Target, a DEAD/DEAH box helicase domain-containing protein from Suillus: MSSVRPLSLAARDTIENLPTDFTGALSTTQHQQVLEAFSRLDLLSQGSQRPKLFQLRCLISLLSARHVVLRAATGSGKTLAMILPLLLSPNKTAITVTPLKLLQRDHVQEFEQYGIPSIAINHDTPNDKTLWSRVSAGAYRNLLVAPEQFFPEGGHIPRLALLLKDQNFIKRVGFFFR

Starting minibinder: MSEKERERRRVVELVRRRMERARDEALAAGESPPGARLEAIRALLRLVDEDEDLLNNYQFAIALRGSYVYIDEND

Co-folded model of the target and the binder:
């Protein structure tokens, strides 16, 4: 059971100082989503992190089913922009395309920090029935996937590509990140 | 219009066109909606690989359906 914790002073101050252009455009539901994002991140970070405005804009856009083209520098917190939608969509899975296999471990660890079970899928991933049954059943909420897993190679169709055509699985996939 | 704004419009238009074309061609060829979505994702991945110099500075978050929104960390 989780304990209830009041919002930190920093989170409350940040909410109060959100630009009126942003807050004035929010529907009632979107306003609740913004407050939930602050609450979830405050709890998970023990009061040390707040969402940035661009992360909130990404969140609201994705939860309204709009695609996002994001320009953000390394170290700006763009991974958190992908984490927040998953925090607020507990029944949804993301597919995160990671071109470099070396970065997959770091990304798995980062998502796991926020309580999002994650797995890397690349050419070293075993062709194991138990593993893929767990993936298909939703054991992982973020799949960090090497790009080649989307394409046939030498007549071989990767299991991920087949799974992405499965109606029961694809209904759970709410986001692709690249 | 600024150079930044021209690039922003170019990137959004390029991505939208490539993905929508791939989706629409797949549907016209008889693919299911999930299959057409997969083809659109494949098109995005090829585009990013083909035009790395332009597109490497962007992150793409694809929702289930809808329009495109451009977001800059500094806005």
């Amino acid at each position: 059971m989780s304990s209830v914790r009041p919002l930190s002073l920093a989170a409350r101050d940040t909410i109060e100082n959100l630009p009126t252009d942003f807050t004035g455009a929010l529907s009632t539901t979107q306003h609740q989503q913004v407050l939930e994002a602050f609450s979830r991140l405050d709890l998970l970070s023990q009061g040390s992190q707040r969402p940035k405005l661009f992360q909130l804009r990404c969140l609201i856009s994705l939860l309204s089913a709009r695609h996002v083209v994001l320009r953000a520098a390394t170290g700006s917190g763009k991974t958190l922009a992908m984490i927040l939608p998953l925090l607020l969509s507990p029944n949804k899975t993301a597919i995160t395309v990671t071109p470099l296999k070396l970065l997959q471990r770091d990304h798995v660890q980062e998502f796991e920090q926020y309580g999002i079970p994650s797995i890397a899928i690349n050419h070293d991933t075993p062709n194991d029935k138990t593993l893929w049954s767990r993936v298909s059943a939703g054991a992982y909420r973020n799949l960090l996937v090497a790009p080649e897993q989307f394409f046939p190679e030498g007549g071989h169709i990767p299991r991920l590509a087949l799974l992405l055509k499965d109606q029961n699985f694809i209904k759970r996939v709410g986001f692709f990140f690249r | 219009m600024s150079e930044k704004e021209r690039e922003r419009r170019r990137v959004v238009e390029l991505v939208r066109r490539r993905m929508e074309r791939a989706r629409d061609e797949a549907l016209a060829a008889g693919e299911s909606p999930p299959g057409a979505r997969l083809e659109a994702i494949r098109a995005l991945l090829r585009l990013v690989d083909e035009d790395e110099d332009l597109l490497n500075n962007y992150q793409f978050a694809i929702a289930l359906r809808g329009s495109y929104v451009y977001i800059d960390e500094n806005d």

All structures and changes in binding described here were computed, and none was checked by experiment.

## Mutant 1

Following the swaps Glu31 to Lys, Arg42 to Ile and Arg65 to Leu, the target was predicted to be bound worse than by the starting design, which remained the incumbent. Loop residue 31 lost its salt bridge to target Lys165. In helix 2, Arg42 had hydrogen-bonded to the backbone of target Phe150 and lain against Phe150 and Phe151; Ile kept only the Phe151 contact. Loop residue 65 stayed peripheral. Either lost polar link could have mattered.

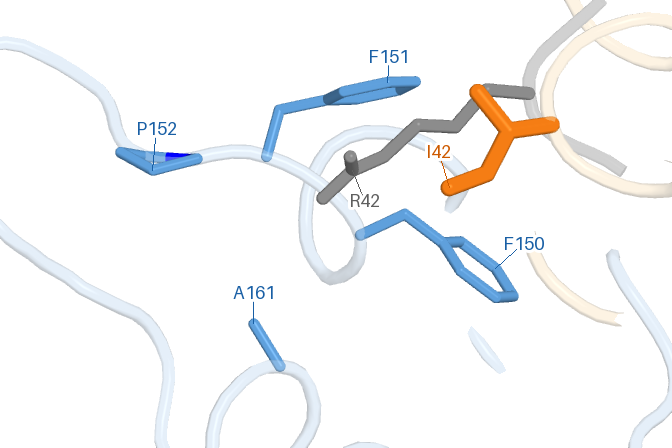
Arg42 to Ile near target Phe150 and Phe151, with the old side chain gray, the new one orange and target residues blue. These views use one predicted model apiece and draw its polar contacts as dashes; the description keeps to bonds found in a majority of the models.

## Mutant 2

The likely effect of Gln59 to Ser, Ala61 to Ser and Glu73 to Asp was that predicted binding got neither stronger nor weaker, so the incumbent stayed. Both strand 1 serines kept the backbone pairing with target Leu70 and Val68, which needs no particular side chain. In the terminal loop, the shorter Asp73 still touched target Ser76 but no longer hydrogen-bonded to it, suggesting that bond was dispensable.

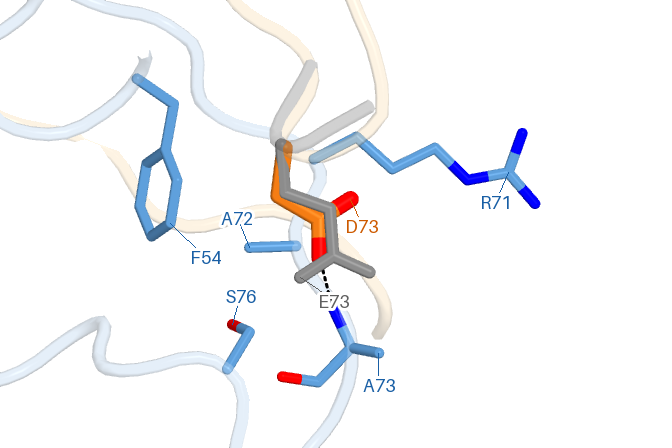
Glu73 to Asp beside target Phe54, Arg71, Ala73 and Ser76.

## Mutant 3

Carrying Arg42 to Asp, Arg65 to Leu and Glu73 to Met, the binder was expected to attach far less firmly and was dropped. No reliable bound arrangement emerged, so new contacts could not be read. In chemical terms, Asp lacked arginine's ability to donate a hydrogen bond to target Phe150, and Met removed the acid near target Ser76.

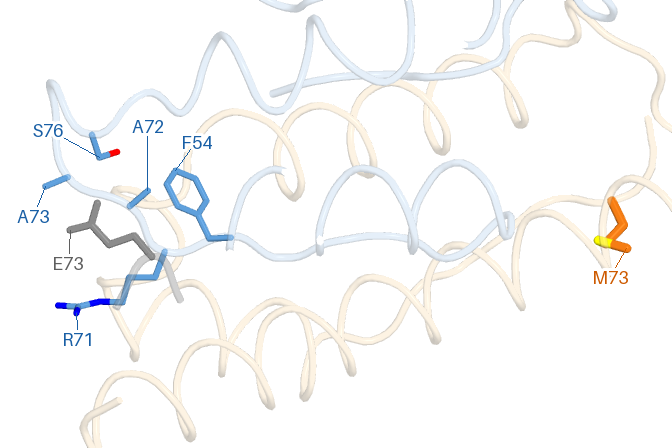
Glu73 to Met, laid onto the earlier design's pose, near target Phe54, Ala73 and Ser76.

## Mutant 4

Put simply, Arg42 to Asn, Tyr58 to Thr and Asp75 to Arg made the binder stick far less tightly in the prediction, and none was kept. Its placement was again uncertain. Asn may have been too short for target Phe150 and Phe151, and Thr removed the strand 1 ring that had covered target Val69 and Arg71. Terminal Asp75 had only grazed target Leu53 and Arg57.

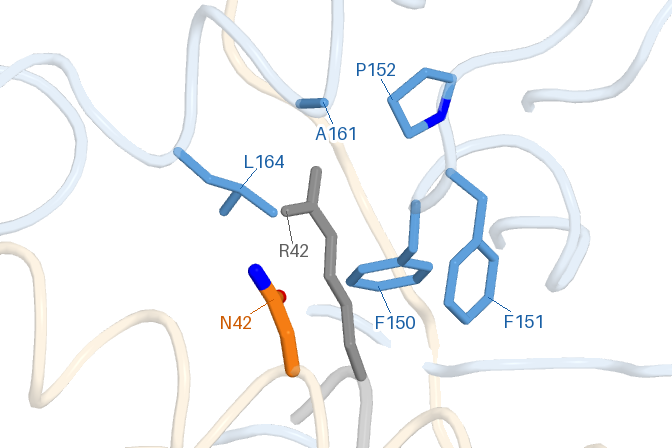
Arg42 to Asn, laid onto the earlier design's pose, near target Phe150, Phe151 and Pro152.

## Mutant 5

For the Arg46 to Tyr mutant, the computed affinity held steady, and the incumbent stayed. Arg46, in helix 2, had rested on target Phe151, whereas Tyr found no lasting partner. That contact apparently contributed little.

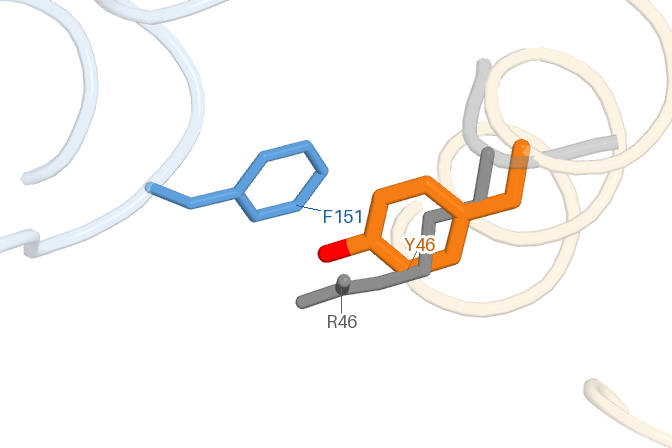
Arg46 to Tyr with target Phe151.

## Mutant 6

Following Ala63 to Leu, Ser67 to Pro and Tyr70 to Phe, the target was predicted to be bound better, and this became the incumbent. In the loop between the binder's strands, Leu63 extended alanine's contact with target Ala65 to Leu62, Arg66 and Phe175. Pro67 kept the backbone bond to target His67 and added contact with Arg66. On strand 2, Phe70 touched target Arg71 as well as Val69. Extra nonpolar packing and a stiffer loop were plausible causes, though no swap was isolated.

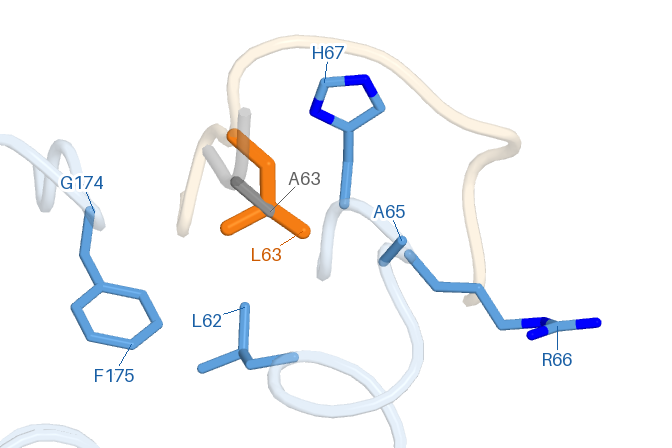
Ala63 to Leu among target Leu62, Ala65, Arg66, His67 and Phe175.

## Mutant 7

The predicted effect of Arg65 to Ser was that binding got stronger, and the swap was carried forward. Both versions of this loop residue only brushed target Ala65 and His67, so its own contacts did not explain the gain. Elsewhere, binder Leu38 reached target Ala161 and binder Ile62 reached Phe176, while binder Glu73 lost its hydrogen bond to target Ser76.

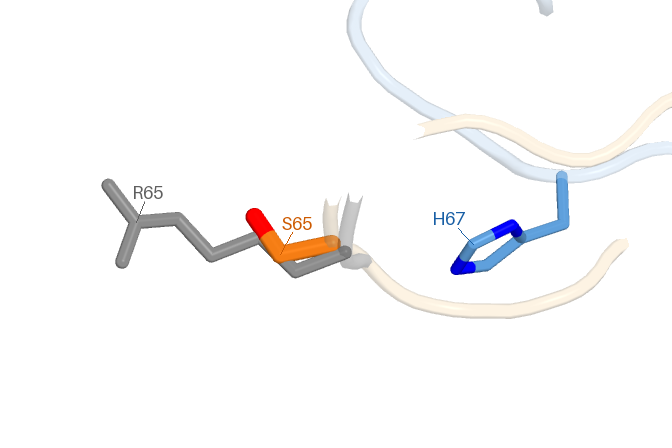
Arg65 to Ser near target His67.

## Mutant 8

Carrying Ile62 to Gln, Leu63 to Asn and Asp72 to Asn, the binder was expected to attach far less firmly, leaving the incumbent in place. On strand 1, Gln62 kept its backbone pairing with target Phe176 but stopped packing against it. Asn63 gained a hydrogen bond to the backbone of target Leu62 but lost Arg66, His67 and Phe175. On strand 2, residue 72 loosened from target Arg71. The amides at 62 and 63 probably suited this largely nonpolar patch poorly.

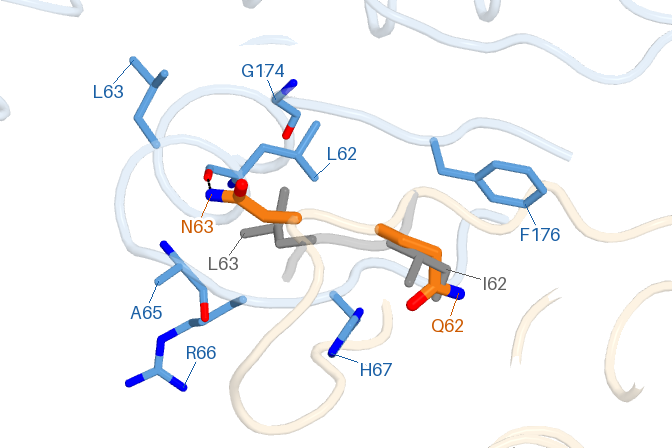
Leu63 to Asn and Ile62 to Gln near target Leu62, Ala65, His67 and Phe176.

## Mutant 9

Put simply, Asp72 to Asn alone made the modelled binder stick less tightly, and it was discarded. Asp had lain against target Arg71, while Asn only skimmed it, Phe54 and Arg57. Losing a negative charge near these arginines was the likely cost, even though binder Glu73 regained its bond to target Ser76.

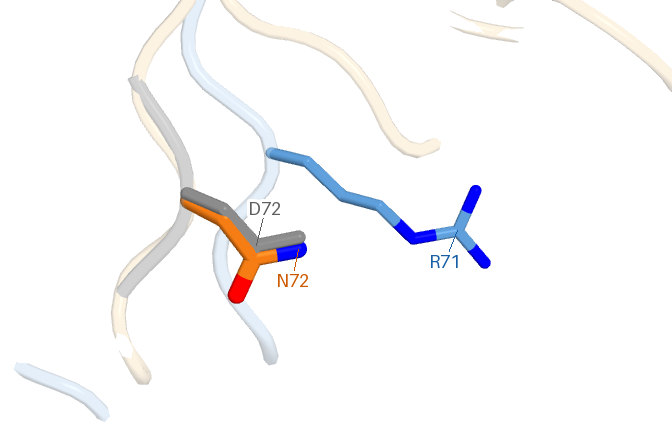
Asp72 to Asn beside target Arg71.

## Mutant 10

For the Val48 to Gln mutant, the predicted affinity declined, and Val was retained. This helix 2 residue had hardly reached target Arg178; Gln lay against it and formed a hydrogen bond, while binder Leu38 lost target Ala161. The contacts gave no clear explanation, though the new bond may not have repaid the cost of taking an amide out of water.

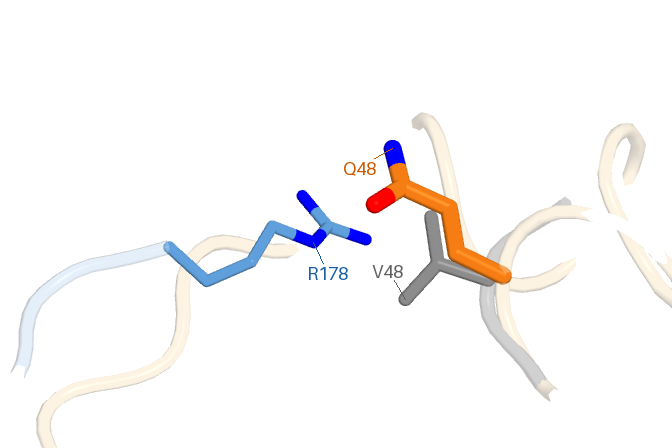
Val48 to Gln beside target Arg178.

## Mutant 11

Following Gly35 to Ser, Gln59 to Ala and Leu63 to Ile, the target was predicted to be bound better, making this the incumbent. Helix 2 residue 35 stayed marginal to target Lys165. Ala59 kept its pairing with target Leu70 but shed glutamine's contact with Lys78. Ile63 lost target Leu62 and held Ala65, Arg66, His67 and Phe175. Binder Asn57 gained a backbone bond to target Ala72, and binder Tyr58 a hydrogen bond to target Arg71. The strand may have seated better, but no single swap could be credited.

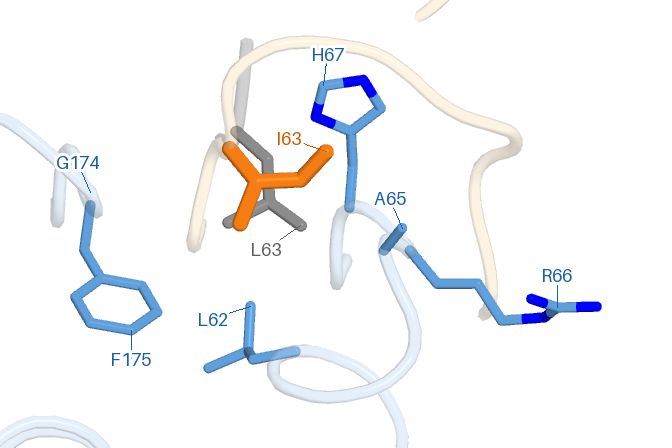
Leu63 to Ile among target Leu62, Ala65, Arg66, His67 and Phe175.

## Mutant 12

The expected effect of Arg37 to His, Ile71 to Val and Asp72 to Glu was essentially unchanged binding, so the incumbent stayed. In helix 2, residue 37 nearly lost target Phe176. On strand 2, Val71 preserved isoleucine's contacts with target Phe54, Arg57, Cys58, Val68 and Leu70, and Glu72 formed a salt bridge with target Arg71. Gain and loss may have cancelled.

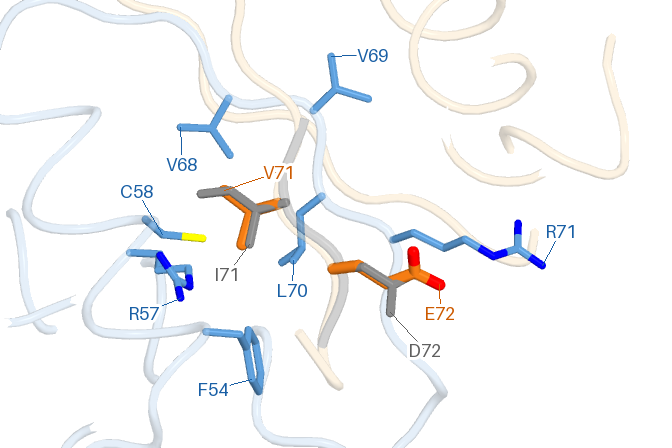
Ile71 to Val and Asp72 to Glu near target Phe54, Arg57, Leu70 and Arg71.

## Mutant 13

Carrying Ile63 to Leu, Pro67 to Asn and Phe70 to Tyr, the binder was expected to attach far less firmly and was set aside. Leu63 traded packing on target His67 for Leu62, and Asn67 lost proline's contact with target Arg66. Tyr70 kept the same partners, but binder Tyr58 lost its hydrogen bond to target Arg71. Since Leu63 had served in earlier incumbents, the other swaps were the likelier causes.

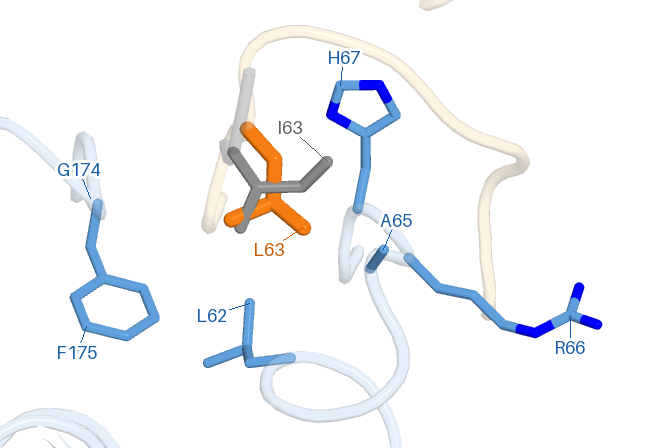
Ile63 to Leu near target Leu62, Arg66, His67 and Phe175.

## Mutant 14

Put simply, Leu45 to Phe, Tyr58 to Asp and Glu73 to Met made the binder stick far less tightly in the model, and all were rejected. In helix 2, Phe45 added target Phe176 and Phe177 to leucine's partners, Val97, Phe150, Phe151 and Arg178. Asp58 made a salt bridge with target Arg71, while Met73 lost the hydrogen bond to the backbone of target Ala73. Binder Pro34 and Leu38 left target Lys165, and binder Val12 left target Val69, hinting that the bulkier ring had displaced the helices.

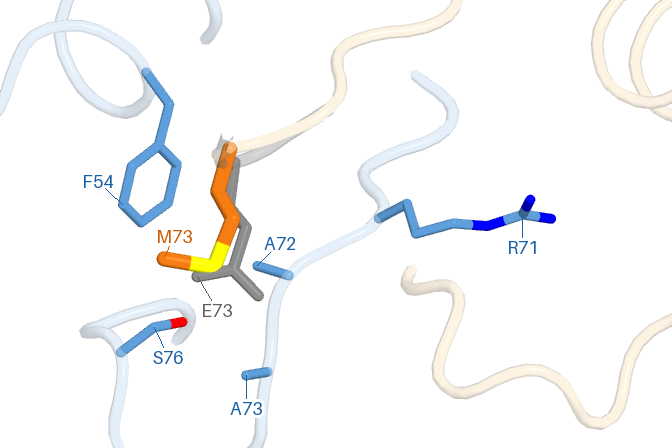
Glu73 to Met near target Phe54, Ala72, Ala73 and Ser76.

## Mutant 15

For the mutant with Phe60 to Lys, Ile63 to Asn and Glu73 to Met, the computed affinity fell sharply, and the incumbent stood. No dependable complex was obtained. Strand 1 Phe60 had lain against target Val69 and Arg178, where a positive charge would probably be unwelcome. Asn63 and Met73 had each appeared in poorly faring mutants, so blame could not be assigned.

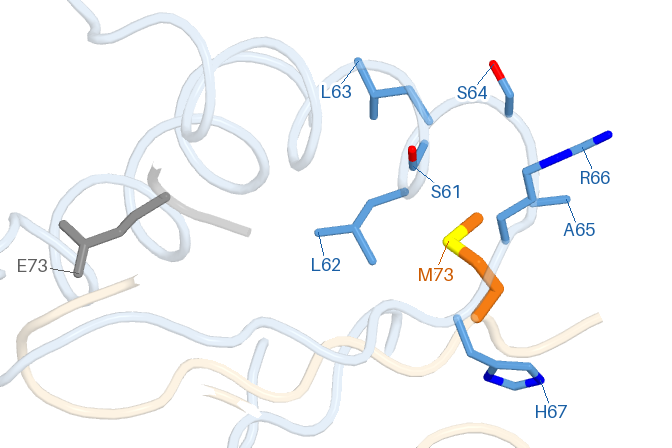
Glu73 to Met, laid onto the earlier design's pose, with target residues Ser61 through His67.

## Mutant 16

Following Ile63 to Leu, Pro67 to Asn and Tyr68 to Phe, the target was predicted to be bound worse, and the incumbent was kept. The loop contacts changed as in mutant 13, while Phe68, on strand 2, touched target Val69 as well as His67. Both mutants implicated the loss of proline without isolating it. This smaller decline suggested that Phe at 70, at 68 or at both helped.

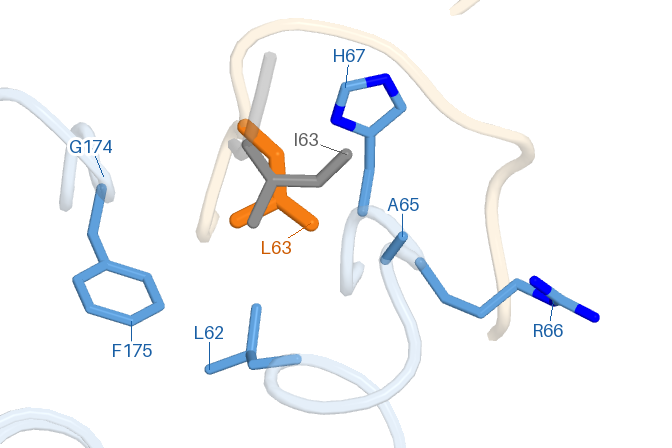
Ile63 to Leu beside target Ala65, Arg66, His67 and Phe175.

## Mutant 17

The likely effect of Leu45 to Tyr, Ala59 to Arg and Ile62 to Trp was that predicted binding got much weaker, and none was adopted. Tyr45 lost target Phe150 and Phe151. Arg59 reached target Met82 and Lys78, bringing like charges together, and Trp62 gained no partners. Helix 2 again slipped off target Lys165. Crowding and repulsion may both have contributed.

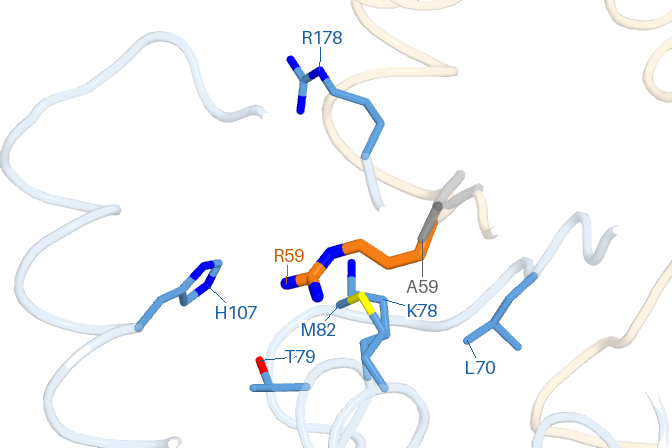
Ala59 to Arg near target Leu70, Lys78 and Met82.

## What the predictions favor

Mutant 11 was the best design, predicted to bind far better than the start and with a confidently modelled interface. It carried Gly35 to Ser, Gln59 to Ala, Ala63 to Ile, Arg65 to Ser, Ser67 to Pro and Tyr70 to Phe.

Final sequence: MSEKERERRRVVELVRRRMERARDEALAAGESPPSARLEAIRALLRLVDEDEDLLNNYAFAIILSGPYVFIDEND

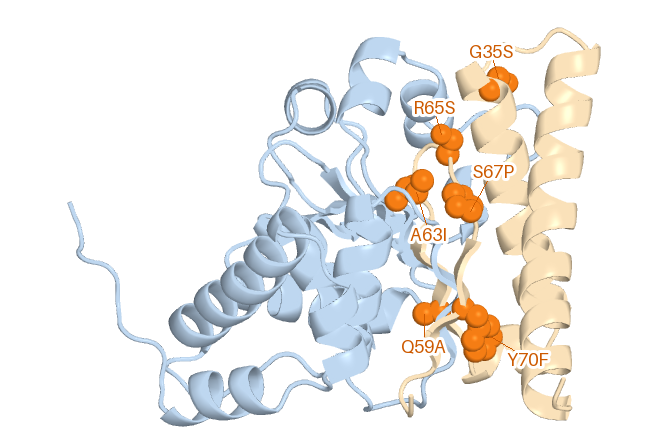
The final complex, with the target pale blue, the binder pale orange and side chains that differ from the start as orange spheres.

The predictions favored a binder whose two strands paired with the target's backbone at His67 to Ala72 and at Phe176 and Arg178. On the binder's strands, they favored a small residue at 59, nonpolar rings at 58, 60 and 70, branched nonpolar side chains at 62 and 71, and an acid at 72 near target Arg71. The connecting loop did best with Ile or Leu at 63 against target Phe175, Ser at 65 and Pro at 67. In helix 2, Ile41, Arg42 and Leu45 covered the patch around target Phe150, with the arginine bonding to its backbone.

Binder changes to avoid were Asn at 72 and Gln at 48, each unfavorable alone. Evidence from combined swaps also argued against replacing Arg42 or Pro67, rings at 45, Asn at 63, Met in place of the acid at 73, and positive charge at 31, 59 or 60. An added hydrogen bond or salt bridge did not by itself ensure stronger predicted binding.